# Designing a minibinder against FliS

The target was the flagellar export chaperone FliS from Brevibacillus.

Target sequence: MSNLLQQNAYLRNSIDTAQPAQLLIMLYDGAIKFAKLTIEAIKENKIVEAHNYNLRVQNIIEELMSTLNHDYEISKQLHSLYEFYLHLLITANMTKDIAPIQEFLAQFTELRNSWLQASKVARSNG

Starting binder sequence: MSEKEEIKKMFEKLEKEAEKLKKEIKKRGKKDKNSRKYKYFDKQVKEIKKVLKKLKKKLGSASSKELAIIALQLVVLKLLIEFWIYIIQKE

A model of the two together, with the target as the first chain:
Amino acid sequence: MSNLLQQNAYLRNSIDTAQPAQLLIMLYDGAIKFAKLTIEAIKENKIVEAHNYNLRVQNIIEELMSTLNHDYEISKQLHSLYEFYLHLLITANMTKDIAPIQEFLAQFTELRNSWLQASKVARSNG
Amino acid sequence: MSEKEEIKKMFEKLEKEAEKLKKEIKKRGKKDKNSRKYKYFDKQVKEIKKVLKKLKKKLGSASSKELAIIALQLVVLKLLIEFWIYIIQKE
Repeated sequence: MSNLLQQNAYLRNSIDTAQPAQLLIMLYDGAIKFAKLTIEAIKENKIVEAHNYNLRVQNIIEELMSTLNHDYEISKQLHSLYEFYLHLLITANMTKDIAPIQEFLAQFTELRNSWLQASKVARSNG
Repeated sequence: MSEKEEIKKMFEKLEKEAEKLKKEIKKRGKKDKNSRKYKYFDKQVKEIKKVLKKLKKKLGSASSKELAIIALQLVVLKLLIEFWIYIIQKE
């Protein structure tokens, strides 16, 4: 455990490039995909599938929290936002209500698009 | 409209929203003896305002890459402020 965390900190310190941003976008897109699948499973009364898809979203959010770059000036605020998203997802999983997942999707999609725009500027020479 | 001018508009809007949030927290804290909850919210708003001040200082000399990062950070602050306003208004 501790060796893995030290390796992750070392790797995160090595590159401020488009590749880390692309990996981040892929994680965001995965969470969005599984959140949409969770909504569909709830609507179809497929409770086990809904539970499993929701847990995949939660795992992605937890990964984002654990790998959060402490050098960001808004890292505390971003961590709080991720905690909010976890609460929405947990609430939806307990109640099988789609409304908290829809709120998560709206906010998370806006955040994902902001990361994408930042990554495009970082890769462009303009 | 330049990227810097759009970001300046984002700052102005967020500063106003953060101030509205701060006033709402203070108003409810004075009327509600459950002050521990609103002390926590007040601390969160103060941190948001500190981050906004830091980012605004960076705006004047920001490169294109730095502007993109500032814009991302403002979106995070916007979403967080909207969440806190929603929570406080429901209570």

All structures and changes in binding described here were computed, and none was measured.

## The edges of the binder's third helix

Round 1 tried K78R, and the predicted affinity for FliS was similar to that of the starting design. The binder's lysine on helix 3 formed a salt bridge with target E110, and arginine formed it too, so either positive side chain seemed adequate. The starting design remained the current lead.

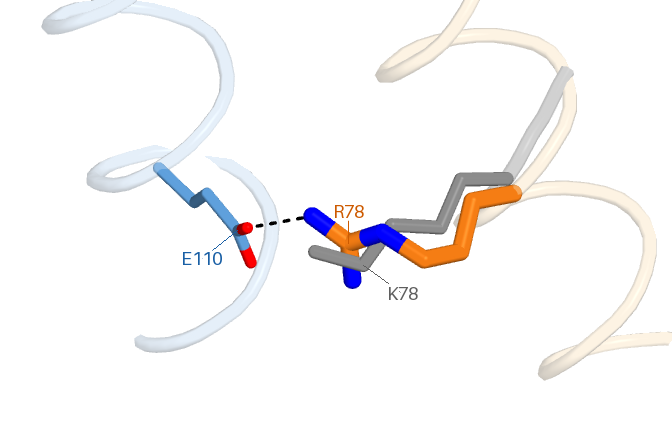
K78R beside target E110, with the old side chain in gray, the new one in orange and target residues in blue. In every panel, a dashed line is a polar contact in that particular model; the discussion ignores those that don't recur across predictions.

Round 2 combined S64N, K65I and E82R, and this variant was predicted to bind more favorably than the current lead. N64 only grazed target V121, as serine had, but I65 settled against target V121 and A122, which lysine had scarcely reached. R82 brushed target E103, Q107 and E110, where glutamate had made no lasting contact, and binder I69 picked up target L11.

A greasier side chain at 65 and a positive charge near target glutamates could both have helped, though neither was tested alone. All three mutations were carried forward.

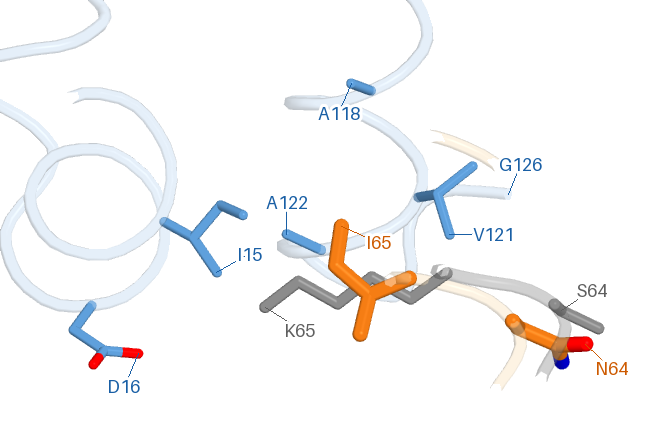
K65I and S64N near target A118, V121 and A122.

With Q73F in round 3, the modelled grip on FliS neither tightened nor loosened. Glutamine had rested on target I74, and the ring extended that contact to target E73 and Q77. The extra surface brought no clear benefit, and Q73 stayed.

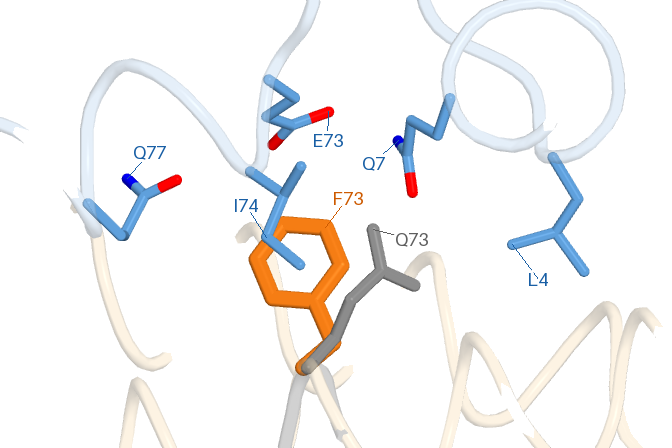
Q73F with target E73, I74 and Q77.

## The middle of helix 3

For I48V, N64G and L79V in round 4, predicted affinity was far lower than the current lead's. Binder I48, on helix 2, had no steady contact with FliS and N64 hardly any, whereas L79 had nestled against target L81, Q107 and L111. The variant gave no reliable bound structure. Shortening L79 was a plausible cause, but glycine could also have destabilized helix 3.

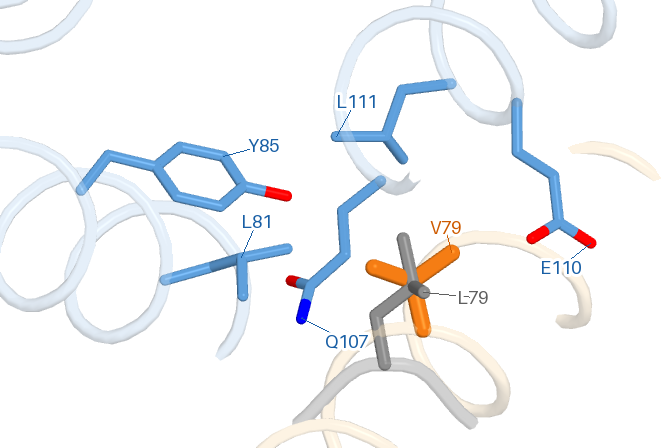
L79V among target L81, Q107 and L111.

In round 5, the L77F, L79V and F83T variant was predicted to bind less favorably than the current lead. F77 leaned more fully on target Q77, V79 kept leucine's partners, and T83 stayed on target F84 while adding a hydrogen bond to target Q107. Binder Y86 and I87 gained contacts, but binder V76 lost target Q77 and binder L80 lost target S80. These mixed changes did not single out a cause.

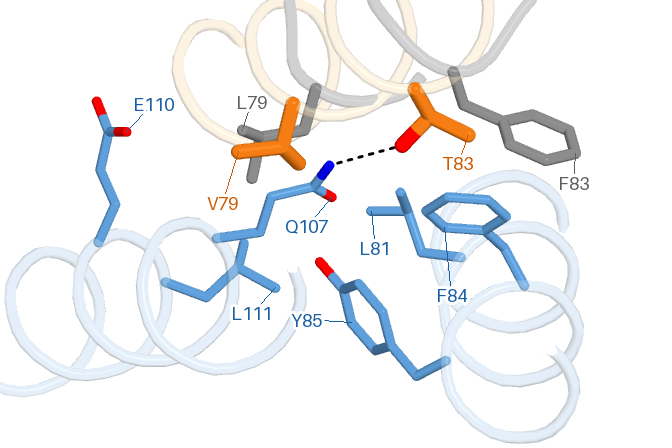
L79V and F83T with target L81, F84, Q107 and L111.

Round 6 brought E66A, L72E and L79V, and the predicted grip loosened greatly. Again, no trustworthy complex emerged. Binder E66 had made no lasting contact, but L72 had lain against target S114 and W115. Putting a charge there while also shortening L79 may have disrupted neighboring patches of packing.

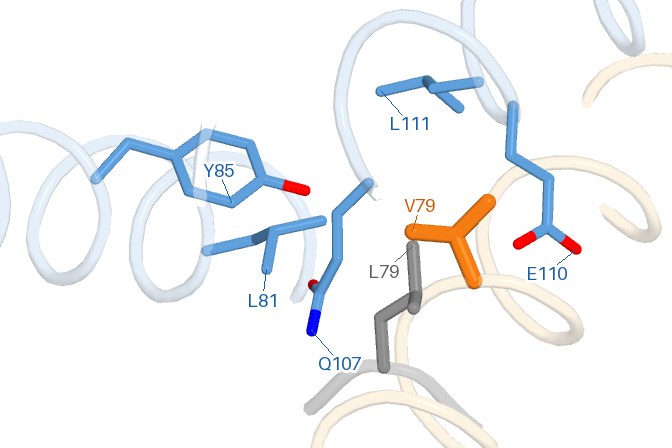
L79V near target L81, Q107 and L111.

Round 7 tested I65V, Q73Y and L79T, for which computed affinity was far below the current lead's. V65 kept target A122 but lost V121, while Y73 added a hydrogen bond to the backbone of target I74. T79 retained target L81 and Q107 but lost L111, which binder V75 now touched. A small polar residue seemed poorly suited between target leucines, although its effect was not isolated.

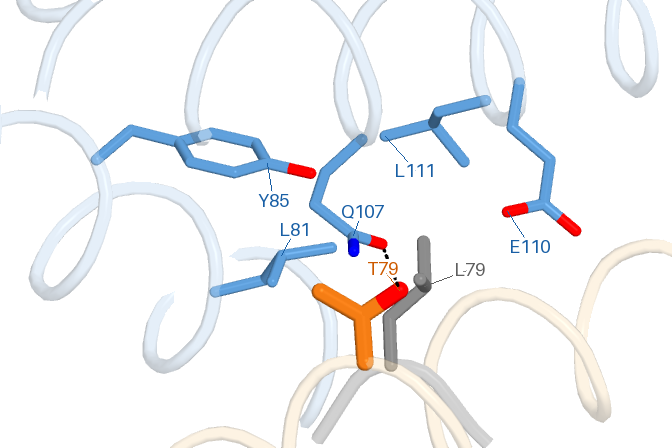
L79T with target L81, Q107 and L111.

## The first turns of helix 3

The A68W variant of round 8 was computed to bind far less favorably than the current lead. Alanine had sat against target A118 and V121. Tryptophan touched target Q117 and V121 instead, and binder I69 came away from target L11. The helices probably approached too closely here to accommodate a large ring.

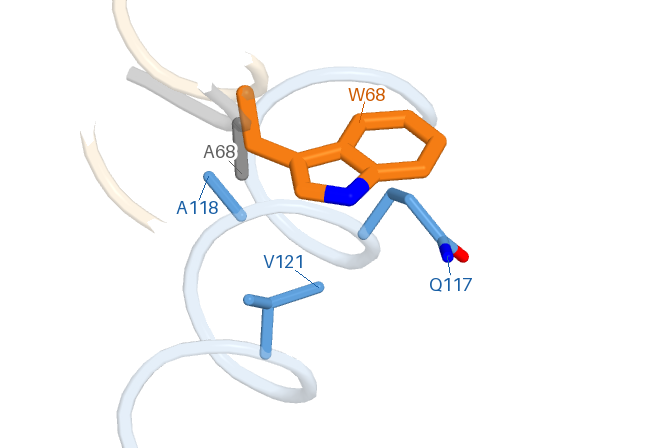
A68W facing target Q117, A118 and V121.

With I69V, V76A and K78R in round 9, the predicted grip loosened. V69 no longer reached target L11, and A76 only skimmed target Q77 and L81, where valine had packed against both and against target L78. R78 kept the salt bridge to target E110. Since K78R alone had been neutral, the two trimmed hydrophobic side chains were the likelier cause.

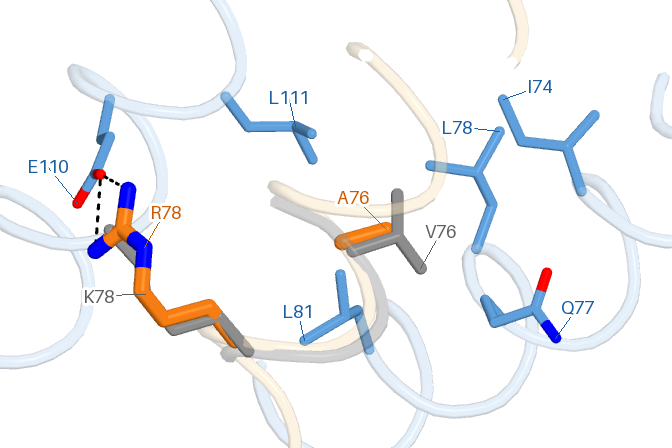
V76A and K78R with target Q77, L78, L81 and E110.

For Q44H, N64W and I65W in round 10, predicted affinity was much lower than the current lead's. Binder position 44, on helix 2, stayed clear of FliS. W64 gained packing on target V121 and N125, but W65 kept only A122 of isoleucine's partners. Binder Y86 reached target E103, while I69 lost target L11. Adjacent tryptophans may have crowded this end of the helix.

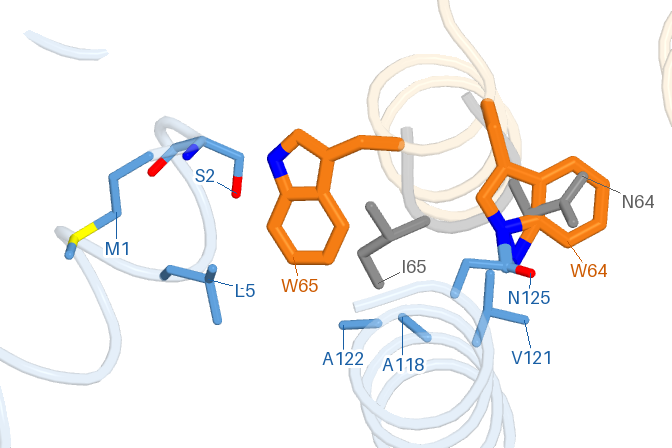
I65W and N64W near target V121, A122 and N125.

## The target's F84 and I74 surfaces

Round 11 tried F83M, which was predicted to bind far more favorably than the current lead. Phenylalanine had packed against target F84, and methionine kept that contact while also reaching target L81. Binder Y86 now lay against target F84 and E103, and K78 packed onto target E110, though binder L80 lost target S80.

The flexible side chain probably fitted where the rigid ring could not, letting its neighbors settle closer. This variant became the current lead.

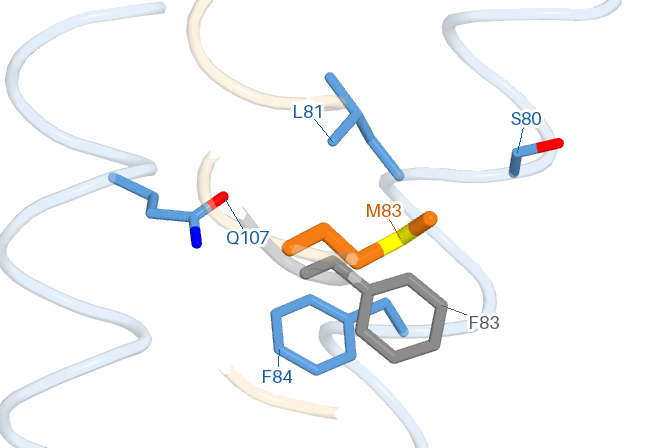
F83M beside target L81 and F84.

In round 12, D42R, K58E and Q73F left the modelled grip about as tight as before. Binder position 42 made no steady contact either way, and position 58 on helix 2 traded target L4 for L5. F73 spread from target I74 onto L4, E73 and Q77. Binder I70 gained target L5, while binder V51 lost target E73. The exchanges apparently balanced out, and none was kept.

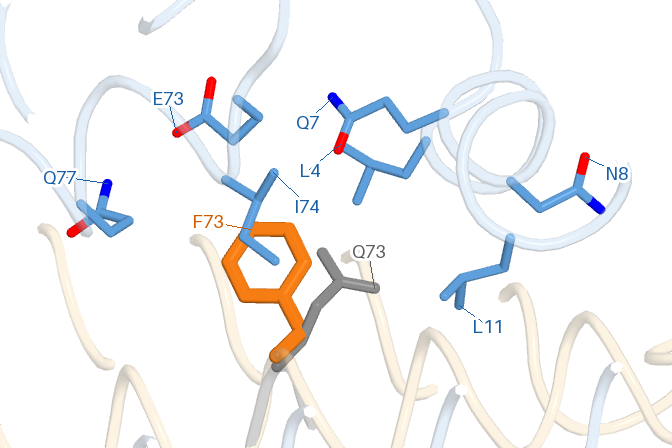
Q73F among target L4, E73, I74 and Q77.

Round 13 combined L55F, I65K and L79M, and predicted affinity fell far below the current lead's. F55 made a new contact with target L4, and K65 swapped isoleucine's packing, by now on target N125, for a salt bridge with target D16. M79 touched target E110 in place of L111. Binder V51 and I87 lost target E73 and F84, respectively. The altered fit at 79 may have outweighed the gains, though the mutations could not be separated.

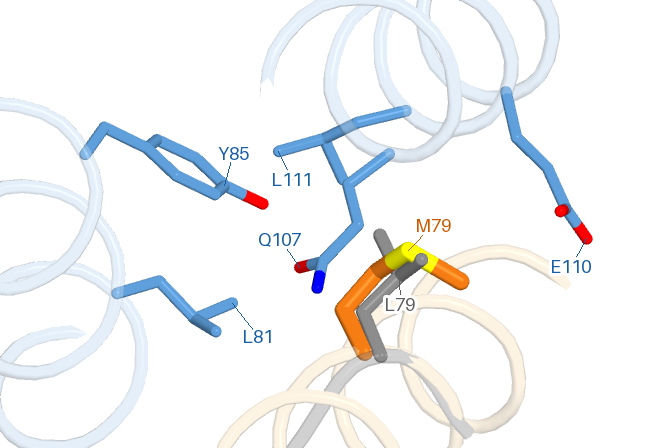
L79M with target L81, Q107, E110 and L111.

The E12K, Q73F and E91V variant of round 14 was computed to bind about as favorably as the current lead. Binder positions 12, on helix 1, and 91, at the tail, stayed out of the interface. F73 again added target E73 and Q77 to its I74 contact, and binder I69 reached target L4. With no clear advantage from the ring, the current lead stood.

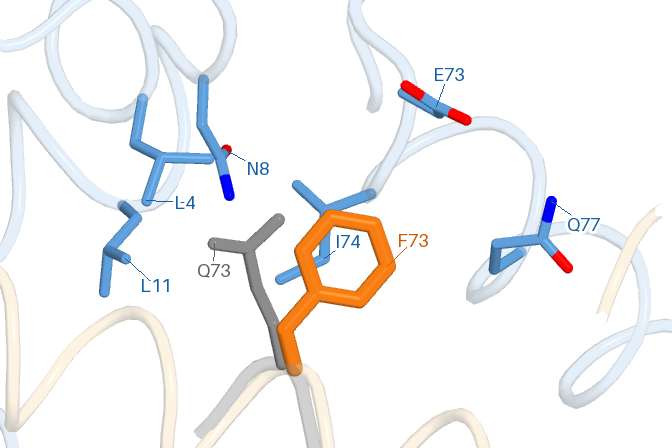
Q73F near target L4, E73, I74 and Q77.

With Q73I in round 15, the predicted grip loosened. Glutamine had packed on target I74, whereas isoleucine only brushed target L4, Q7 and I74. Binder V51 lost target E73, and K78 lost its packing on target E110. Because phenylalanine had been tolerated, the trouble was probably isoleucine's shorter, beta-branched shape rather than its hydrophobicity.

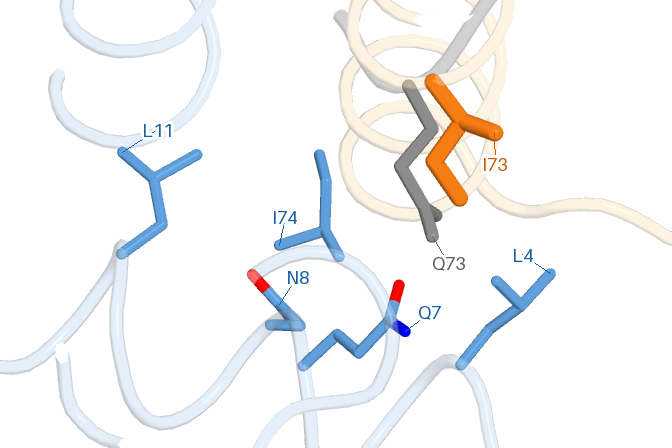
Q73I with target L4, Q7 and I74.

## Along the contact face of helix 3

Round 16 tested L79I, and predicted affinity was far lower than the current lead's. Isoleucine kept target L81, Q107 and L111 and added E110. Binder K58 gained a salt bridge to target E73, while V51 lost that residue and K78 stopped packing on target E110.

The contacts alone hardly explained so large a drop. Together with the earlier valine, threonine and methionine variants, it suggested that this site needed leucine's particular shape.

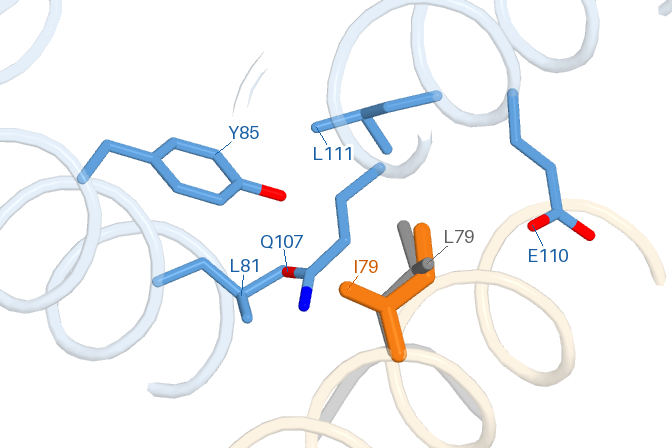
L79I among target L81, Q107, E110 and L111.

In round 17, the I65L, E66F and M83V variant was predicted to bind much less favorably than the current lead. L65 moved from target N125 to V121 and A122, and F66 lost glutamate's faint contact with target L4. V83 held target F84 but not L81, plausibly undoing what methionine had gained. Binder V51, Q73 and K78 also lost packing, so the damage may have had several sources.

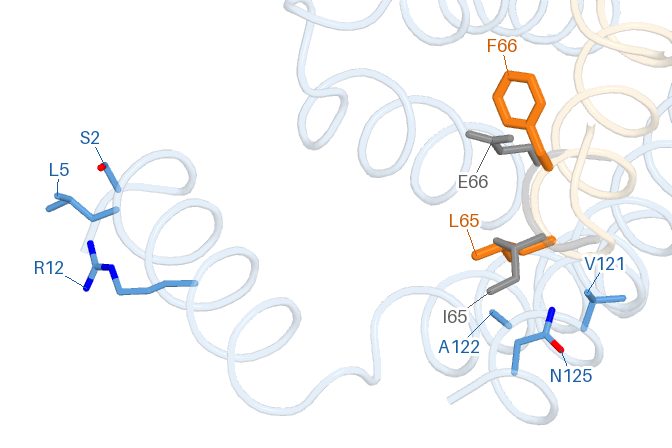
I65L and E66F near target V121, A122 and N125.

With E66V, L72N and Q73E in round 18, the computed grip was neither tighter nor looser. V66 grazed target S2 and L4, and binder I69 gained target L4. N72 stayed on target W115 and replaced leucine's packing on target S114 with a hydrogen bond. E73 of the binder kept target I74 and hydrogen-bonded to target N8. Polar residues seemed acceptable here when they found partners, but the current lead was retained.

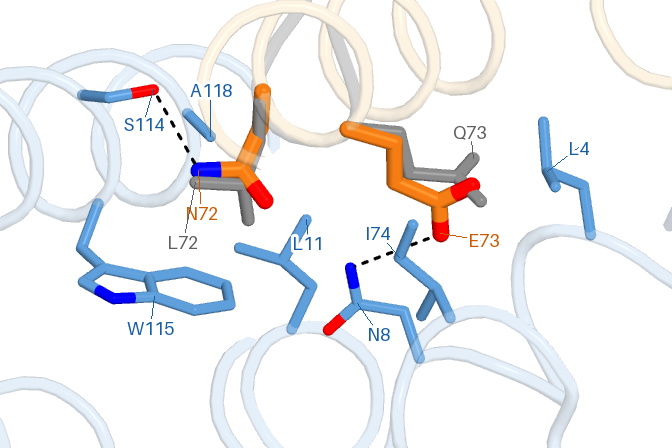
L72N and Q73E with target N8, I74, S114 and W115.

For K58L, E66Y and M83Y in round 19, predicted affinity was far below the current lead's. The binder shifted on FliS: L58 moved from target L4 to Q7 and L11, and Y66, previously a glutamate just brushing target L4, packed on target N8, R12 and V121. Y83 kept target F84 but lost L81. Despite other new contacts, binder A68, V75 and K78 lost their packing on target V121, S114 and E110, respectively. The shift apparently cost more than it gained.

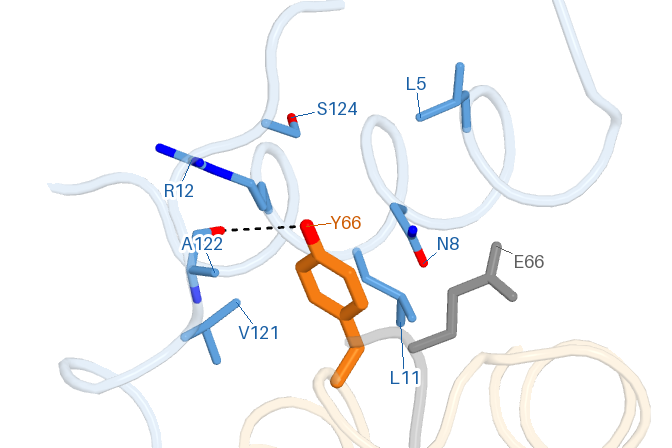
E66Y near target N8, R12 and V121.

## What FliS wants from a binder

The best design came from round 11 and carried S64N, K65I, E82R and F83M. It was predicted to bind far better than the starting design, with a confidently modelled interface.

Final binder sequence: MSEKEEIKKMFEKLEKEAEKLKKEIKKRGKKDKNSRKYKYFDKQVKEIKKVLKKLKKKLGSASNIELAIIALQLVVLKLLIRMWIYIIQKE

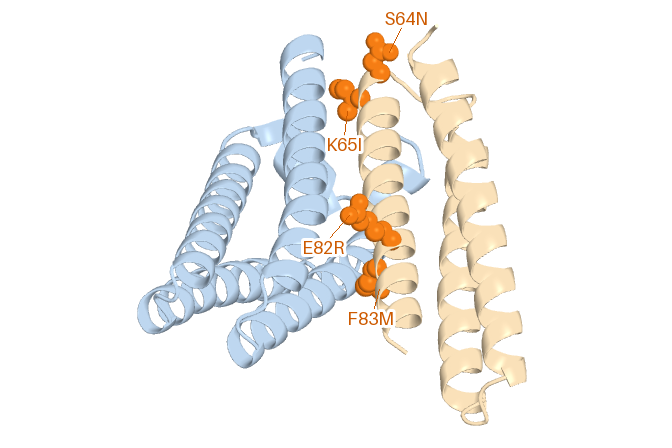
The final complex, with FliS in pale blue, the binder in pale orange and side chains that differ from the start as orange spheres.

The predictions favored an interface carried by the binder's helix 3, where side-chain shape mattered more than added bulk. The clearest preferences, each shown by a single mutation, were leucine at 79 against target L81, Q107 and L111, methionine at 83 against target L81 and F84, and alanine rather than tryptophan at 68 beside target V121. Binder V76 and L80 supplied central packing around target Q77, and Y86 and I87 covered target F84.

At the edges, the models supported positive residues at 78 and 82, paired with target E110 and E103, and isoleucine at 65, although the evidence for 65 and 82 came from combined mutations. Position 73 accepted glutamine or phenylalanine. Asparagine at 72 and glutamate at 73 were tolerated in a variant where both made hydrogen bonds.

The predictions argued against replacing L79, even with its isomer, and against isoleucine at 73 or a large ring at 68. Less directly, they also disfavored tryptophans at 64 and 65, glutamate at 72, trimming I69 and V76, and residues at 83 that reached target F84 but missed L81.